User: The target is an SCP2 domain-containing protein from Mortierellaceae: MSNRPSAKAIAKLNASTLFPEIRKEITANPSLFAIHGFFIFNITKRGVPMTEWYLLFQGFDAPAVVSQKRPEIPKAKRDQDPIPVAILQIEDSDLLNFMSGGLTGARGIVSGKIKIAGAIELAEQLEQIFKKAKGPEKTLAYLEHKRGKSERARARL

The starting antibody Fv, numbered sequentially along each chain, is: VH: QVQLVQSGAEVKKPGSSVKVSCKASGYIFNIYSISWVRQAPGQGLEYLGYILIVFGTTNYNDKFKGRVTITADKSTSTAYMELSSLRSEDTAVYYCARAYYGSDSDGFDVWGQGTMVTVSS VL: DVVMTQSPLSLPVTLGQPASISCRSSQSFDEDYPGDYFYWFQQRPGQSPRRLIYKISNRDSGVPDRFSGSGSGTDFTLKISRVEAEDVGVYYCMQDLQFPPTFGQGTKLEIK

Modelled complex:
């Protein structure tokens, strides 16, 4: 990477708006998101890494973490497996379609729009939990609300 | 225990190539990156390039462009650095180091023991 | 490439006394670039580099609290509050703000 992206460029990403909304959903549904896993979302723009979003789920042992700052990964206790890790790479422009349900994980992987490694089954589980929590519908509603505000602002110009 | 173990010392003639291995253990190899750094005798540290293991993405210091190739074998948890068209100035200890994926600034936390490469006629 | 300039290059210190190593970057680490891609490494004689400090001031696990890092912009400092015999070695700063990462020239710390 020849240069690091600026804070201003990162703030403009769809990821910077969407992941805080996802954090609210996870916080509102602790039993539904009571899984054990660590997810790394690598957000790219025109193939260049821009930022990462980290989702750490520790069941009922600790609150879930949704953050751009990498959390401390819990150390496995004796006779326990390490926390499973999944990493996903996706273009910021494709993230909107993914979170709104227009791009499924399966179609994203087959088309090459989503690259995934590690605990793939855990990522599939999270996608199904997100759907069960009505995440795609809520994302669509959020995006329609923002479009309406933008259209009203432009109309006043 | 997280560790990186490198292949043994090599003596090479000018114009030949060397391939150094770096075997990882104690962590999930595929979701990290491996960087390569060298140190000529009595000199400082010089960065060669990295590989993002999971995606196979590489980037090389322009100083070594066309001569360095970094690869990885996920099945053996091993990264490789190959330097071609060797010159006496390439005599150095070559290190691998682990970093985290992407834009994290919490990398270079684990280093291999180093591999001495001597280039002489 | 970003140039990292260390001073001093040679640092003889009496046991128990403080030590201070400076590193100046040709590129500013301003607030517009999150991540603070700045490191300090220690290399003891005959050994690999060891990370001491990451993100300018974060001590690595197992690094004694007599080591501290500070700085902003282009000027950074590594301090050792009381030098011990095990601290002998060469200390390097490194930037990873712009590819390729580059190191300072090194500061050789010796016991008088």
């Amino acid at each position: 990477m020849s240069n690091r992206p600026s804070a201003k460029a990162i703030a403009k990403l769809n990821a910077s708006t969407l992941f805080p909304e996802i954090r609210k959903e996870i916080t509102a549904n602790p039993s539904l998101f009571a899984i054990h896993g660590f997810f790394i979302f690598n957000i790219t723009k025109r193939g260049v890494p821009m930022t990462e979003w980290y989702l750490l789920f520790q069941g009922f042992d600790a609150p879930a973490v949704v953050s751009q700052k990498r959390p401390e990964i819990p150390k496995a206790k004796r006779d326990q497996d390490p926390i499973p890790v999944a990493i996903l790479q996706i273009e910021d422009s494709d993230l909107l379609n993914f979170m709104s349900g227009g791009l499924t994980g399966a179609r994203g992987i087959v088309s090459g729009k989503i690259k995934i490694a590690g605990a793939i089954e855990l990522a599939e589980q999270l996608e199904q939990i997100f759907k069960k929590a009505k995440g795609p519908e809520k994302t669509l509603a959020y995006l329609e609300h923002k479009r309406g505000k933008s259209e009203r602002a432009r109309a006043r110009l | 225990q997280v560790q990186l173990v490198q292949s043994g010392a090599e003596v090479k003639k000018p114009g030949s190539s060397v391939k150094v291995s770096c075997k990882a253990s104690g962590y999930i190899f595929n979701i990290y990156s491996i960087s390569w750094v060298r140190q000529a005798p009595g000199q400082g540290l010089e960065y060669l390039g990295y590989i993002l293991i999971v995606f196979g993405t590489t980037n090389y210091n322009d100083k070594f462009k066309g001569r360095v190739t970094i690869t990885a074998d996920k099945s053996t948890s091993t990264a490789y650095m190959e330097l071609s068209s060797l010159r006496s100035e390439d005599t150095a200890v070559y290190y691998c180091a682990r970093a985290y994926y992407g834009s994290d600034s919490d990398g270079f936390d684990v280093w291999g023991q180093g591999t001495m490469v001597t280039v002489s006629s | 490439d970003v140039v990292m300039t260390q001073s001093p290059l040679s640092l003889p210190v009496t046991l128990g006394q403080p030590a201070s190593i400076s590193c100046r970057s040709s590129q500013s680490f301003d607030e517009d670039y999150p991540g603070d891609y700045f490191y300090w490494f220690q290399q003891r004689p005959g050994q690999s580099p060891r990370r001491l400090i990451y993100k300018i001031s974060n001590r690595d696990s197992g690094v004694p609290d007599r080591f501290s890092g500070s700085g902003s912009g282009t000027d950074f400092t590594l301090k050792i509050s009381r030098v011990e015999a095990e601290d002998v070695g060469v200390y390097y700063c490194m930037q990873d703000l712009q590819f390729p990462p580059t190191f300072g020239q090194g500061t050789k710390l010796e016991i008088k």

Expert: All structures and binding effects discussed here are computed predictions, not laboratory measurements.

User: VH N30F would impair recognition of the target. True?

Expert: Not true; predicted recognition improves greatly. The asparagine in CDR-H1 has no lasting contact with the target, whereas phenylalanine lies against target V85, I87, A117 and G118. These form a nonpolar patch, mostly on strands, and covering it with an aromatic ring probably explains the gain. This mutant becomes the template, the design on which further swaps are made.

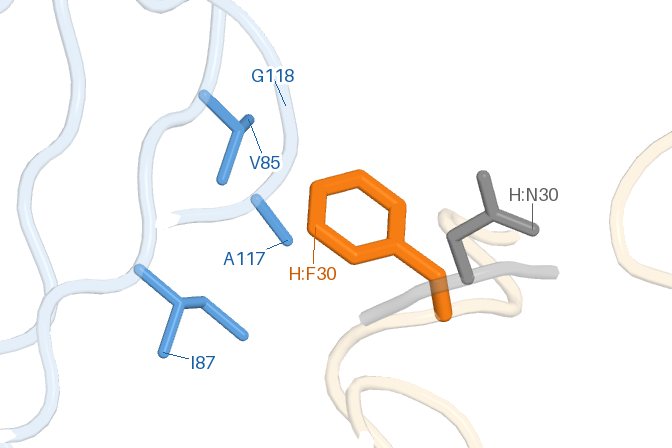
VH N30F, with the old side chain in gray, the new one in orange, and target V85, I87, A117 and G118 in blue. Here and below, any dashes link polar atoms that lie close in one sampled model; a bond that most other predictions lack is treated as absent in the text.

User: Is VH S103V likely to harm binding?

Expert: No, it is predicted to help. The serine in CDR-H3 hydrogen-bonds to target E52 through both its side chain and its backbone. Valine trades those bonds for close contact with target P5 and T51, and a salt bridge between VH D104 and target R70 also disappears. Polar bonds must compete with water, so a snug nonpolar fit may be worth more here. The swap joins the template.

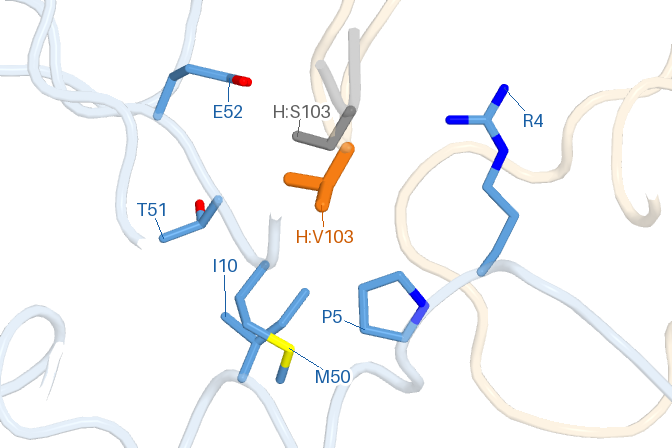
VH S103V with target R4, P5, I10, M50, T51 and E52.

User: Rate VH F55H as positive, negative or null for affinity.

Expert: Strongly negative, by the prediction. The phenylalanine in CDR-H2 rests across target I87, Q89 and K115, while histidine only grazes Q89. The smaller, more polar ring seems unable to cover this stretch of strand surface. The template keeps VH F55.

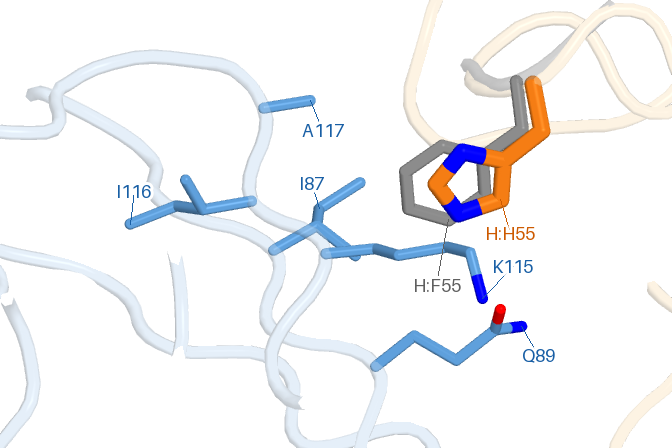
VH F55H with target I87, Q89, K115, I116 and A117.

User: Can you tell me whether VH G102E damages the interface?

Expert: Yes, modelled binding suffers. The glycine in CDR-H3 just brushes target R4 and E52. Glutamate makes a backbone hydrogen bond to target R4, but its charge gains no salt bridge. The contacts alone don't explain the loss; perhaps the loop needs glycine's flexibility, or an acid is unwelcome near target E52. The glycine stays.

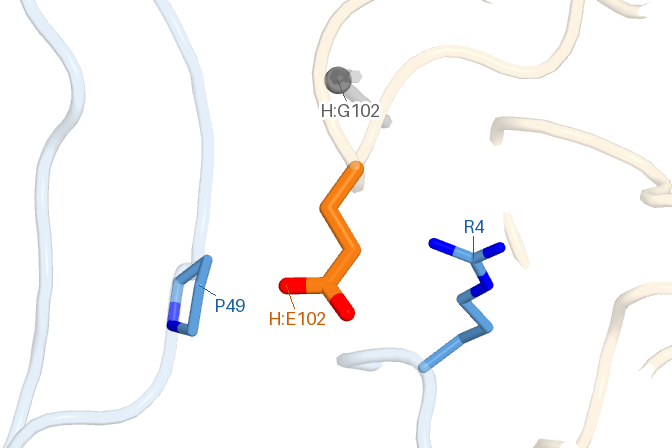
VH G102E, with the old binder overlaid on the new pose, beside target R4 and P49.

User: Suppose VH Y101F goes in. What happens to binding?

Expert: Predicted binding stays put. The tyrosine in CDR-H3 sits against target N42 and E52. Without its hydroxyl, the ring still meets N42 and now touches target I40 and I87. Nearby, VH V103 gains contact with target P49 and a backbone hydrogen bond to target E52. The rearrangement brings no clear advantage, which suggests the hydroxyl is dispensable. The template is unchanged.

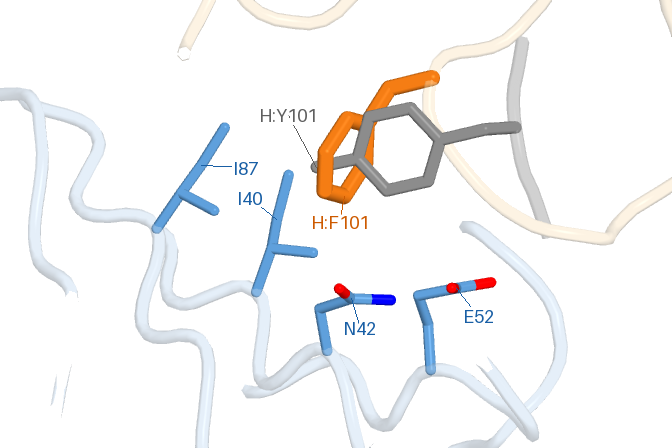
VH Y101F with target I40, N42, E52 and I87.

User: Only variants that improve binding are worth the budget. Does VH F55L qualify?

Expert: It doesn't; computed binding drops sharply. Leucine keeps the phenylalanine's contact with target Q89 but loses I87 and K115, and VL P34 parts from target I10. New hydrogen bonds from VH Y32 to target R70 and from VH Y100 to target E52 don't make up the difference. Since leucine and histidine both fare badly, this position probably needs a side chain that is broad and flat as well as nonpolar. VH F55 stays.

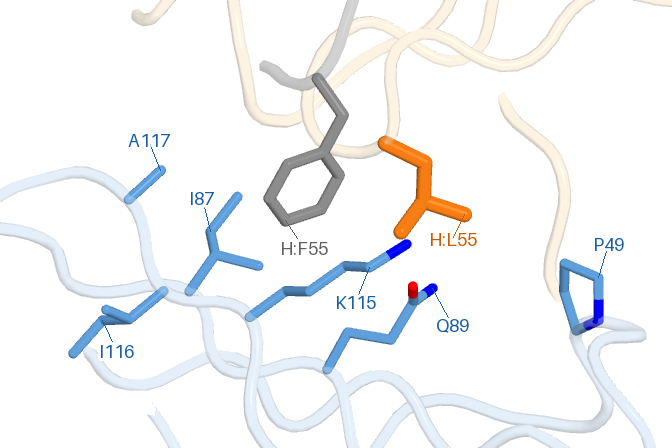
VH F55L with target P49, I87, Q89, K115, I116 and A117.

User: VL Y37R would weaken recognition of the target. True?

Expert: True, recognition is predicted to be much weaker. The tyrosine in CDR-L1 lies alongside target R4. Arginine touches that residue too, but sets one positive charge next to another, so repulsion is the likely cause. The contact between VL P34 and target I10 is also lost. The template retains the tyrosine.

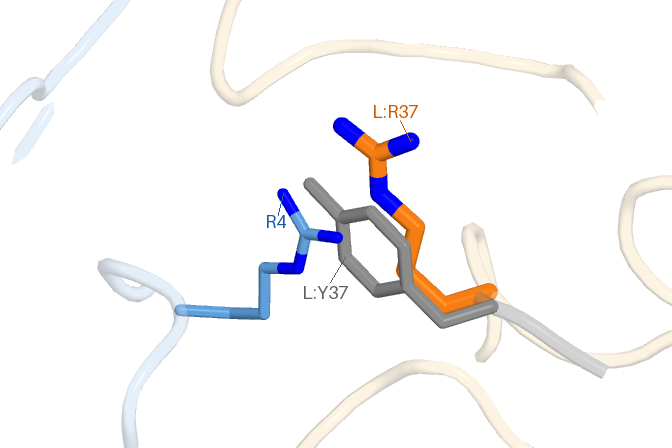
VL Y37R with target R4.

User: Is VH V54A likely to be harmful to binding?

Expert: No, the expected effect is beneficial. Valine and alanine at this CDR-H2 position both touch target I87. With the smaller residue, neighboring VH F55 also reaches target A117, although VH I31 loses touch with target I87. Trimming the side chain may let the phenylalanine settle more fully against the strands. This mutant is the new template.

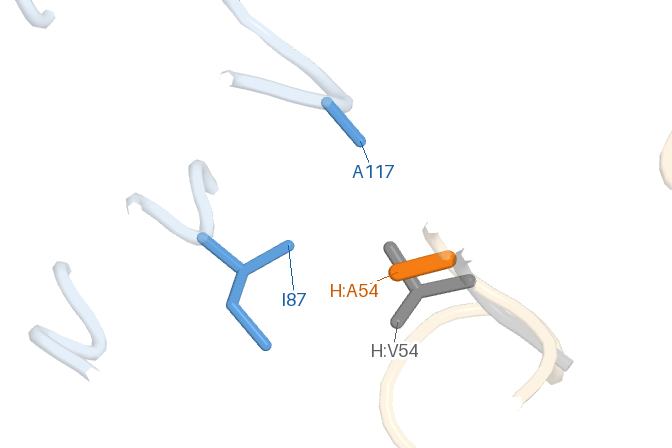
VH V54A with target I87 and A117.

User: How does VL F99H rate for affinity: positive, negative or null?

Expert: Null, according to the prediction. Either ring at this CDR-L3 position only skims target N3, so there seems little to lose. Elsewhere, VH I31 replaces VH A54 against target I87, VH Y32 hydrogen-bonds to target R70, and VH Y100 meets target Y54, with no clear net effect. The swap is not carried forward.

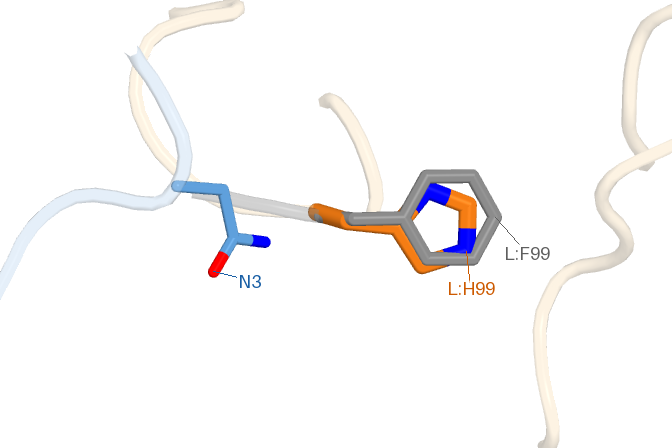
VL F99H with target N3.

User: Does VL Y33H damage the interface between binder and target?

Expert: No, binding is expected to hold. The tyrosine in CDR-L1 leans on target P5 and S6. Histidine instead touches target R4 and S6 and hydrogen-bonds to the backbone of R4 and P5. A loop's exposed backbone offers partners for a polar ring, which may offset the lost packing against proline. The template keeps VL Y33.

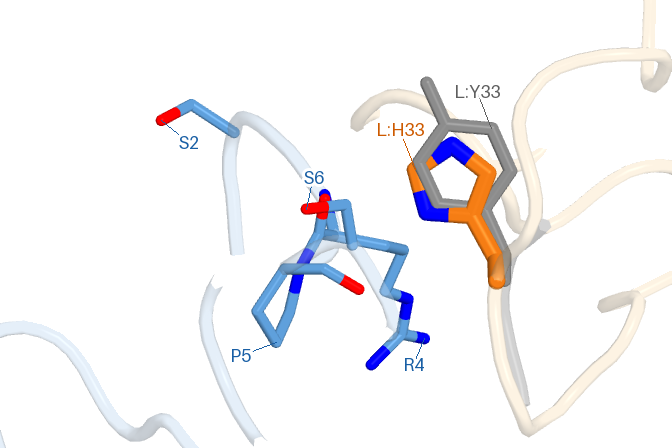
VL Y33H with target S2, R4, P5 and S6.

User: What happens to binding with VL D32E?

Expert: Modelled binding is about the same. The aspartate in CDR-L1 sits against target A7, and their backbones share a hydrogen bond. Glutamate loses the packing but preserves the bond. A main-chain interaction need not depend on side-chain length, which probably explains the tolerance. The template stays as it is.

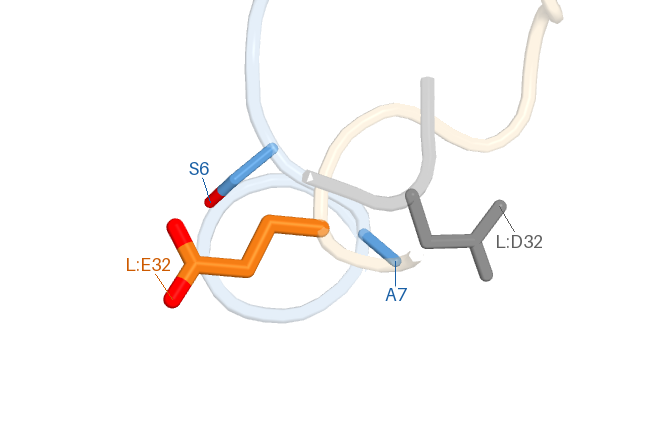
VL D32E with target S6 and A7.

User: If the bar is improved binding, does VL Q98L qualify?

Expert: It doesn't; predicted binding is flat. The glutamine in CDR-L3 touches target M1 and hydrogen-bonds to its backbone. Leucine's side chain cannot make that bond and rests against target N3 instead. Chain ends are often mobile, so one contact here may be about as useful as another. The glutamine remains.

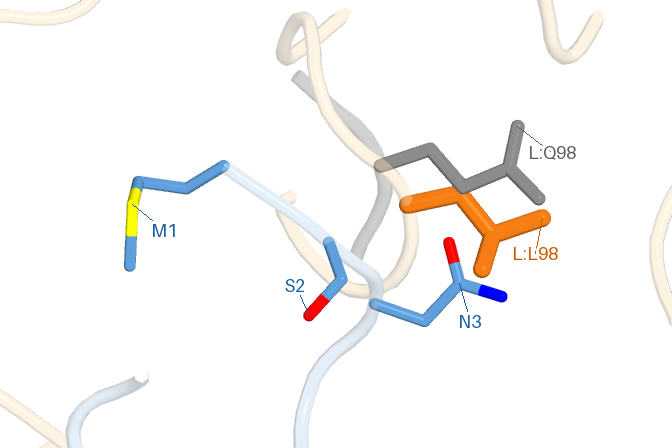
VL Q98L with target M1, S2 and N3.

User: VL Q27L would impair recognition. True?

Expert: Not true; computed recognition stays steady. Neither glutamine nor leucine makes a stable contact with the target from this CDR-L1 position. A nonpolar side chain presumably adds little unless it reaches a surface it can cover. The template does not take this swap.

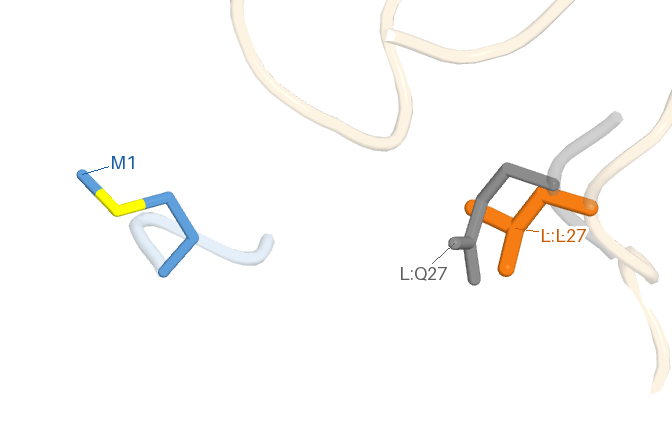
VL Q27L with target M1.

User: Is VL D96Q likely to hurt binding?

Expert: Yes, it is predicted to be harmful. The aspartate in CDR-L3 holds target R4 with a salt bridge and a backbone hydrogen bond, and neutral glutamine keeps only the latter. Elsewhere, VH Y50 gains packing and a hydrogen bond with target M1, VH I31 takes over from VH A54 at target I87, and VL E31 leaves target S6. The missing charge pair is the likeliest cause of the decline. VL D96 stays.

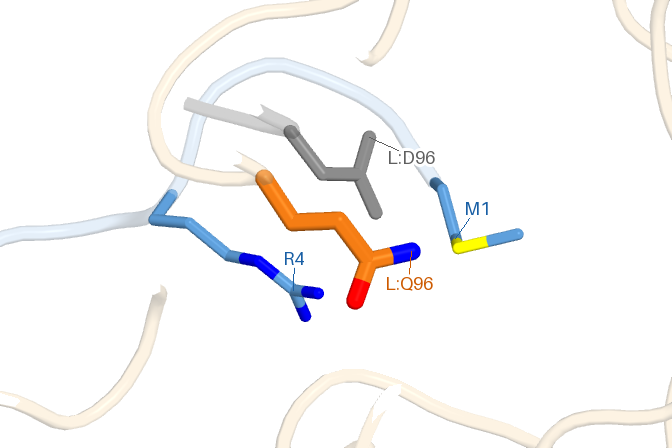
VL D96Q with target M1 and R4.

User: Which design comes out best overall?

Expert: The template carrying VH N30F, VH S103V and VH V54A, with VL unchanged. It is predicted to bind far better than the starting Fv, and its interface is modelled with confidence.

Its sequence is: VH: QVQLVQSGAEVKKPGSSVKVSCKASGYIFFIYSISWVRQAPGQGLEYLGYILIAFGTTNYNDKFKGRVTITADKSTSTAYMELSSLRSEDTAVYYCARAYYGVDSDGFDVWGQGTMVTVSS VL: DVVMTQSPLSLPVTLGQPASISCRSSQSFDEDYPGDYFYWFQQRPGQSPRRLIYKISNRDSGVPDRFSGSGSGTDFTLKISRVEAEDVGVYYCMQDLQFPPTFGQGTKLEIK

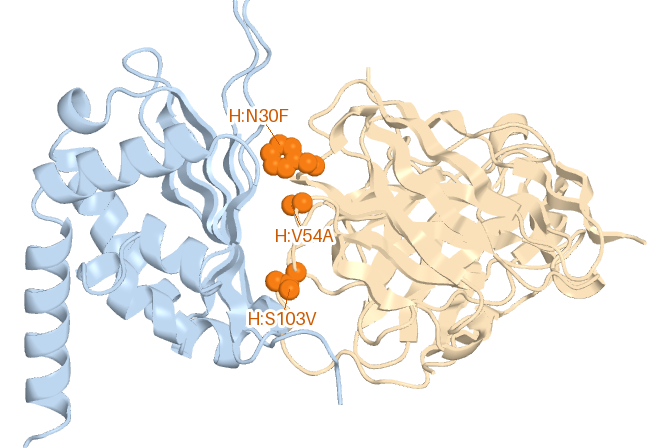
The whole final complex, with the target in pale blue, the binder in pale orange, and the side chains that differ from the start as orange spheres.

User: What does this target want from a binder?

Expert: The predictions favor large, nonpolar aromatic rings over its strand surface: VH F30 on target V85, I87, A117 and G118, and VH F55 across target I87, Q89 and K115 through A117. Beside that second ring, a small alanine at VH 54 does better than valine. In CDR-H3, they favor valine over serine at VH 103, against target T51, and glycine over glutamate at VH 102.

The other anchor appears to be R4 in the target's N-terminal loop, where the preferred partners are a negative charge at VL 96 and an uncharged tyrosine at VL 37. There is more latitude at VH 101 and at VL 27, 32, 33, 98 and 99, where the swaps tried leave predicted binding about level.

The changes to avoid, on these predictions, are histidine or leucine in place of VH F55, a positive charge beside target R4 and, less severely, neutralizing VL D96 or putting glutamate at VH 102.